# Side-chain replacements in a nanobody against the UPF0102 protein DFR27_1270

The nanobody covers a surface of DFR27_1270, a UPF0102 protein from Umboniibacter, formed by one face of an N-terminal helix and the edge of a neighbouring strand. In the starting design, CDR3 pairs with that strand through backbone hydrogen bonds, while framework and CDR side chains lie against the helix.

Target sequence: MAKNSVALGAAYEALVVRYLIANGLAIIATNYRCRFGEIDIIASSPDSLIFIEVKYRTANTFGLPEDYLTAAKQRKLIKAAHHFLCENREYQNQPLRFDVIANKNSEIIWIKNAIDCESSWI

Starting nanobody: QVQLQESGGGLVQAGDSLRLSCAASGRLSSNALMGWFRQAPGKEREFVAASARRNDYADSVKGRFTISRNNAKNTVYLQMNSLKPEDTAVYYCVALQDSPYDDSLVIGIPLYWGQGTQVTVSS

All structures and outcomes here come from a structural model and are plausible predictions, unverified by measurement. Numbering is sequential along each chain and follows no antibody scheme. Each candidate is made from, and compared with, the working design, meaning the best design so far.

## I107Q

Binder I107, in CDR3, makes a backbone hydrogen bond with target W110 and rests against target K112. With glutamine here, predicted binding drops sharply, and isoleucine stays. The model cannot place the candidate reliably, so the need for a nonpolar side chain is only an inference.

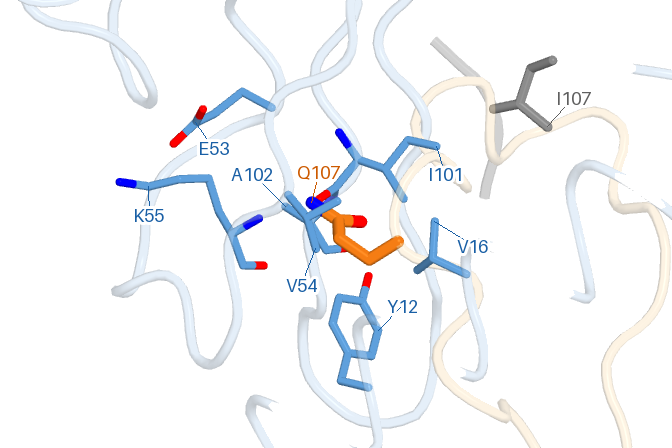
I107Q laid onto the earlier pose, with the old side chain gray, the new one orange and target residues, including Y12, V16 and E53, blue. Throughout, dashed lines are the polar contacts of just the one model drawn; the discussion ignores those that don't recur across predictions.

## I109Y

Binder I109, in CDR3, contacts target Y19, I108 and W110 and pairs with the backbone of I108. Tyrosine is predicted to make the binder far inferior to the working design and is discarded. No dependable pose emerges; the ring may be too large for the space between helix and strand.

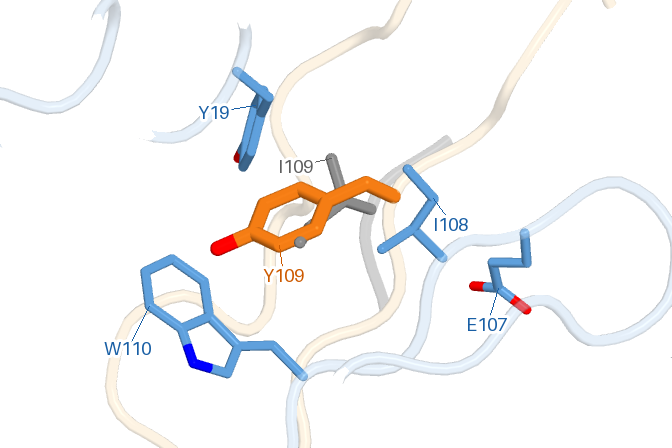
I109Y with target Y19, E107, I108 and W110.

## P110K

Binder P110, in CDR3, only grazes target S106 and E107. Lysine raises the predicted affinity and enters the working design. It too scarcely reaches those residues, but binder D98 gains a hydrogen bond to target Y19, while binder L96 loses contact with target I108. Removing proline may relax the paired backbone, and a positive charge may suit the nearby target E107.

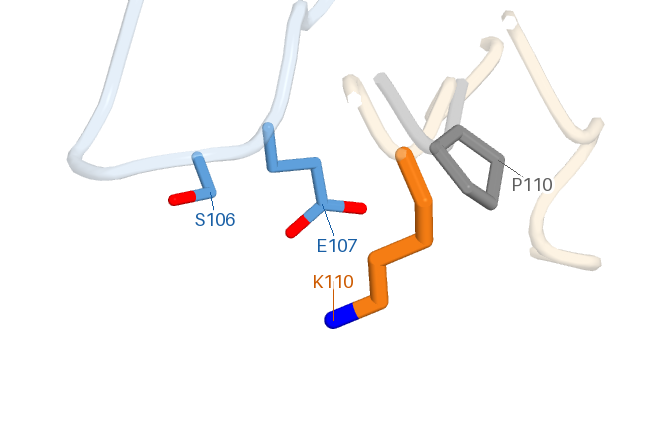
P110K with target S106 and E107.

## L105F

Binder L105, in CDR3, meets target K112 through a backbone hydrogen bond. The L105F variant is modelled to bind about as well, and leucine remains. Phenylalanine keeps the same bond, which suggests that the side chain contributes little.

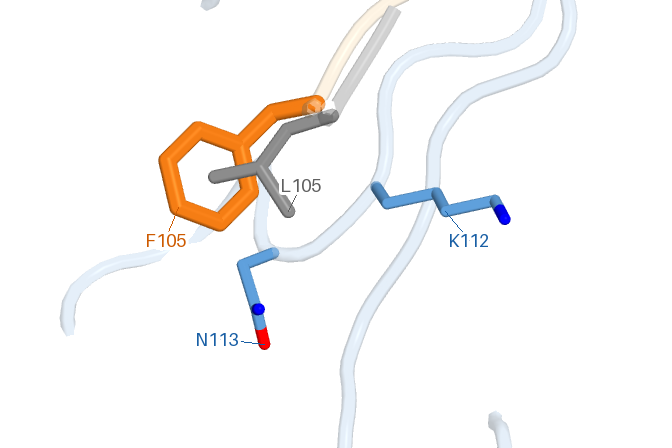
L105F with target K112 and N113.

## G108L

Binder G108, in CDR3, lightly brushes target E107, I108 and I109. With leucine, the candidate is expected to bind more strongly and becomes the working design.

The leucine itself makes only marginal contact, but its neighbours gain: binder V106 meets target I109, binder K110 forms a salt bridge with target E107, and binder L111 settles against target S106. Replacing flexible glycine plausibly steadies the extended shape needed for strand pairing.

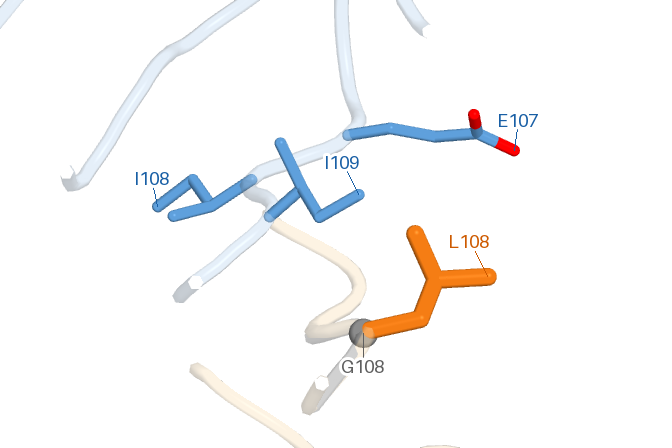
G108L with target E107, I108 and I109.

## I107L and I109V

Binder I107 now lies against target W110, and binder I109 against target Y19 and I108. Given both replacements, computed binding drops, and neither is kept. These contacts and the backbone bonds persist, and binder L108 even gains contact with target I109. The contacts therefore do not explain the loss, which cannot be assigned to either replacement.

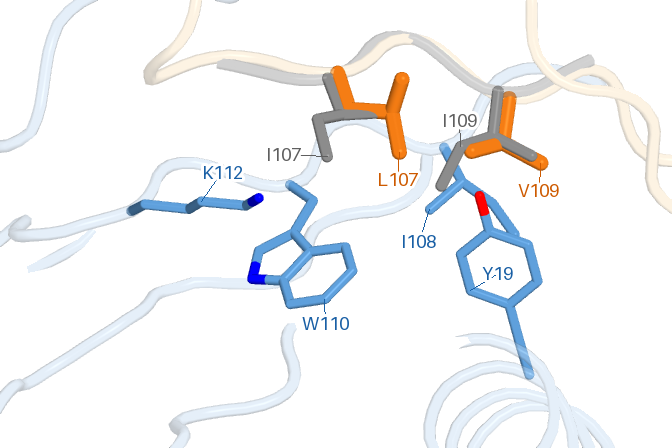
I107L and I109V with target Y19, I108, W110 and K112.

## L111Y

Binder L111, in CDR3, touches target L15, S106 and I108 and bonds to the S106 backbone. Tyrosine leaves predicted binding on par with the working design, which keeps leucine.

The ring adds contacts with target Y12, N103 and E107, including a hydrogen bond to N103, while binder V106 loses target I109. That loss, or the cost of stripping water from polar groups, may offset the broader contact.

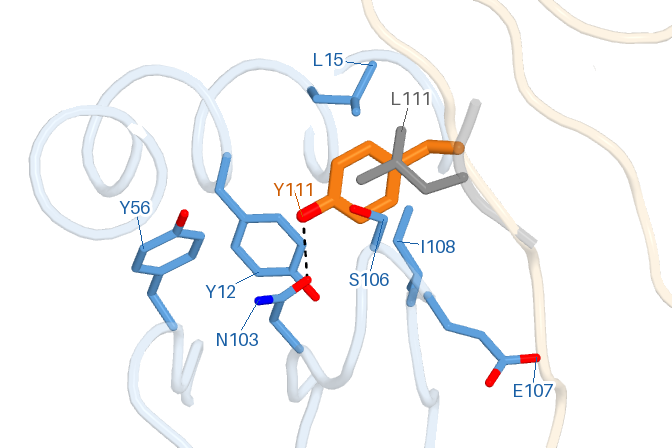
L111Y with target Y12, L15, N103, S106, E107 and I108.

## L96N

Binder L96, early in CDR3, sits against L15 and Y19 of the target helix. Asparagine greatly lowers the predicted affinity and is not adopted. The model finds no trustworthy arrangement for the complex, probably because a polar amide is poorly suited to this hydrophobic patch.

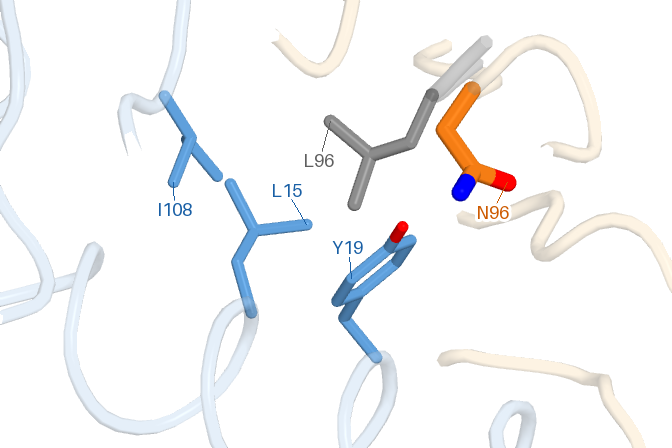
L96N with target L15, Y19 and I108.

## R53K

Binder R53, in CDR2, skims target A22, N23 and G24. The R53K variant is predicted to bind about equally well, and arginine stays. Lysine brushes only target A22, and binder L33 loses contact with target R18. Exchanging one positive residue for another at the rim presumably matters little.

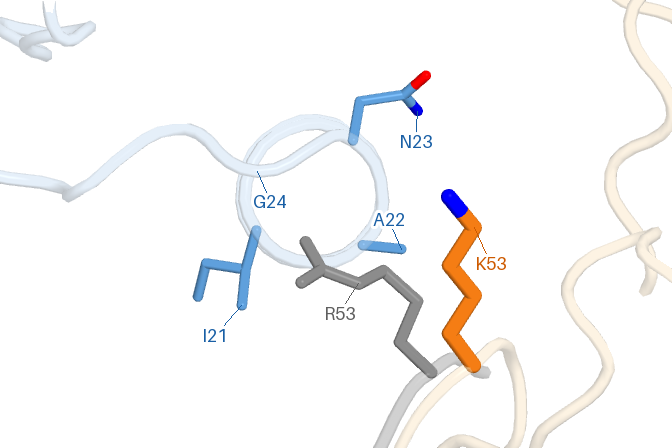
R53K with target I21, A22, N23 and G24.

## L108R and L111Y

Binder L108 has only glancing contact with target E107 and I108, while binder L111 rests on target L15, S106 and I108. With both replacements, the candidate is computed to bind more strongly and becomes the working design.

Binder R108 lies against target E107 and I109, and binder Y111 repeats its broad contacts and hydrogen bond to target N103. Binder F37, D98 and V106 lose their interactions with target A11, Y19 and I109, respectively. Because L111Y alone is neutral in the same background, the gain appears to need arginine, whose long, positive side chain suits the acidic E107. Whether it also needs tyrosine is untested.

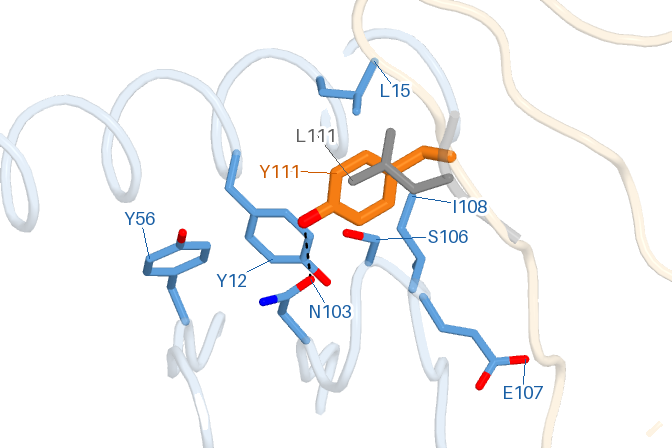
L111Y, one of the paired replacements, with target Y12, L15, N103, S106, E107 and I108.

## I109L and Y111R

Binder I109 contacts target Y19 and I108, and binder Y111 spans from target Y12 and L15 to the strand. Given leucine and arginine at these positions, modelled binding falls steeply, and both are discarded. No reliable pose results. Burying a charge near target L15 could be responsible, as could altered branching at binder position 109.

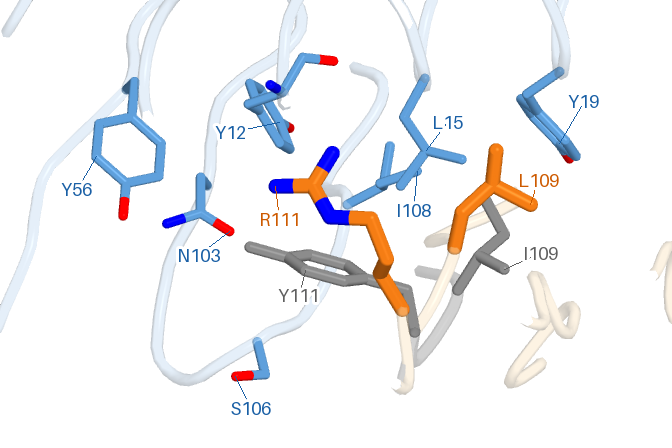
I109L and Y111R laid onto the earlier pose, with target Y12, L15, Y19, N103 and I108.

## I109K

Binder I109 bridges target Y19 on the helix and I108 on the strand. Lysine is expected to make the binder inferior to the working design, so isoleucine remains. The backbone bond and the contact with target Y19 survive, but packing against target I108 is lost. An unbranched, charged side chain probably fills this nonpolar site less well.

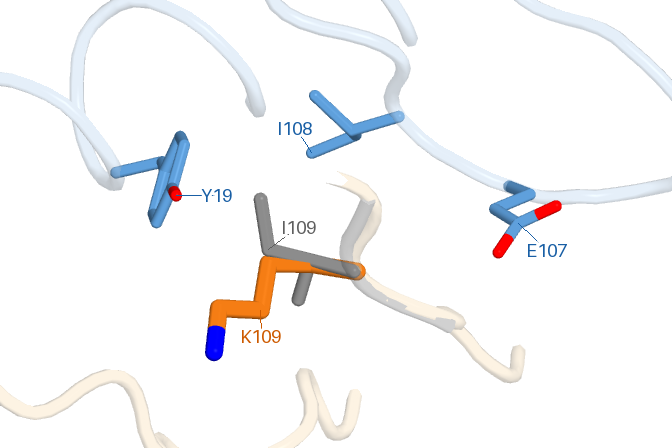
I109K with target Y19, E107 and I108.

## I107V

In the working design, binder I107 touches target W110 and K112. Valine keeps the predicted affinity essentially unchanged and is not carried forward. It retains the backbone bond and packing with target W110 but no longer reaches K112. A smaller nonpolar, β-branched residue appears sufficient.

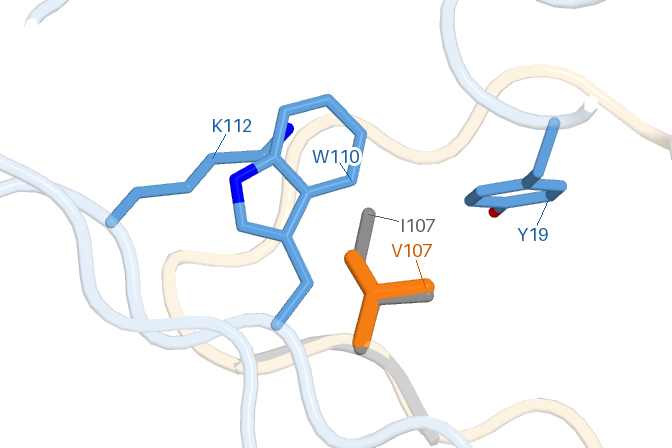
I107V with target Y19, W110 and K112.

## L105D

Binder L105 still pairs with the backbone of target K112. The L105D variant is computed to bind about as well, and leucine stays. Aspartate preserves the bond but forms no salt bridge with that lysine, again suggesting that this position acts through its main chain.

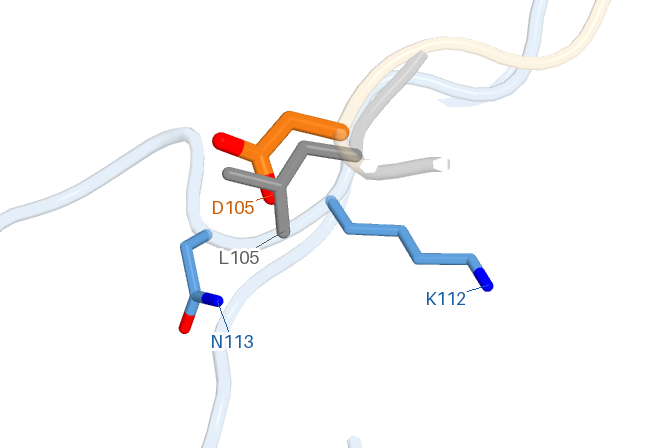
L105D with target K112 and N113.

## D56E and Y111L

Binder D56, in CDR2, lies against target R18 and forms a salt bridge with it, while binder Y111 covers the patch around target Y12, L15 and N103. With both replacements, the candidate is predicted to bind more weakly and is set aside.

Binder E56 keeps only the salt bridge, and binder L111 only the backbone bond to target S106, although binder F37 and D98 regain target A11 and Y19. Reduced packing at either replaced position could account for the decline.

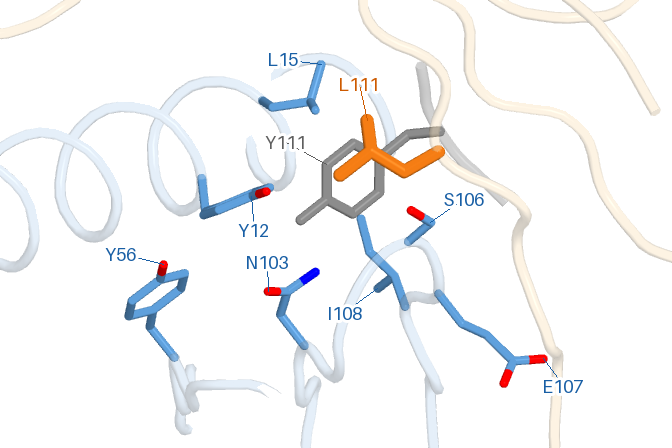
Y111L with target Y12, L15, N103, S106, E107 and I108.

## The final design: P110K, G108R and L111Y

The best design overall carries these three CDR3 replacements, with position 108 reached by way of leucine. It is predicted to bind far better than the starting nanobody, and its interface is modelled with confidence.

Final nanobody: QVQLQESGGGLVQAGDSLRLSCAASGRLSSNALMGWFRQAPGKEREFVAASARRNDYADSVKGRFTISRNNAKNTVYLQMNSLKPEDTAVYYCVALQDSPYDDSLVIRIKYYWGQGTQVTVSS

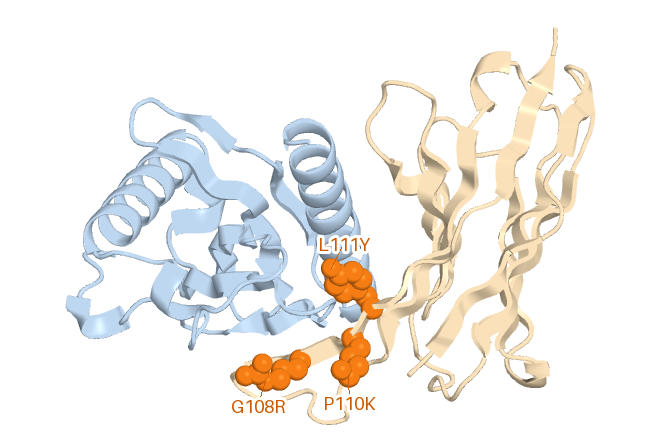
The final complex, with the target pale blue, the binder pale orange and side chains that differ from the start as orange spheres.

## What the predictions favor

The predictions favor a CDR3 that pairs with the target strand through the backbones of binder positions 105, 107, 109 and 111. Among the side chains tried, they favor leucine at binder position 96 and isoleucine at 109, against the hydrophobic patch of target L15, Y19 and I108. Isoleucine or valine serves at binder position 107, and tyrosine at 111, although it has no predicted advantage over leucine on its own.

Near target E107, the preferred binder residues are R108 and K110, in place of glycine and proline. On the helix, binder L33, F47 and D56 surround target R18, and binder F37 and V94 cover target L15, though none is tested alone. Binder position 105 accepts varied side chains, and 53 accepts arginine or lysine. The predictions argue against polar replacements at binder positions 96, 107 and 109, an aromatic ring at 109, and the pairs I107L with I109V, I109L with Y111R, and D56E with Y111L.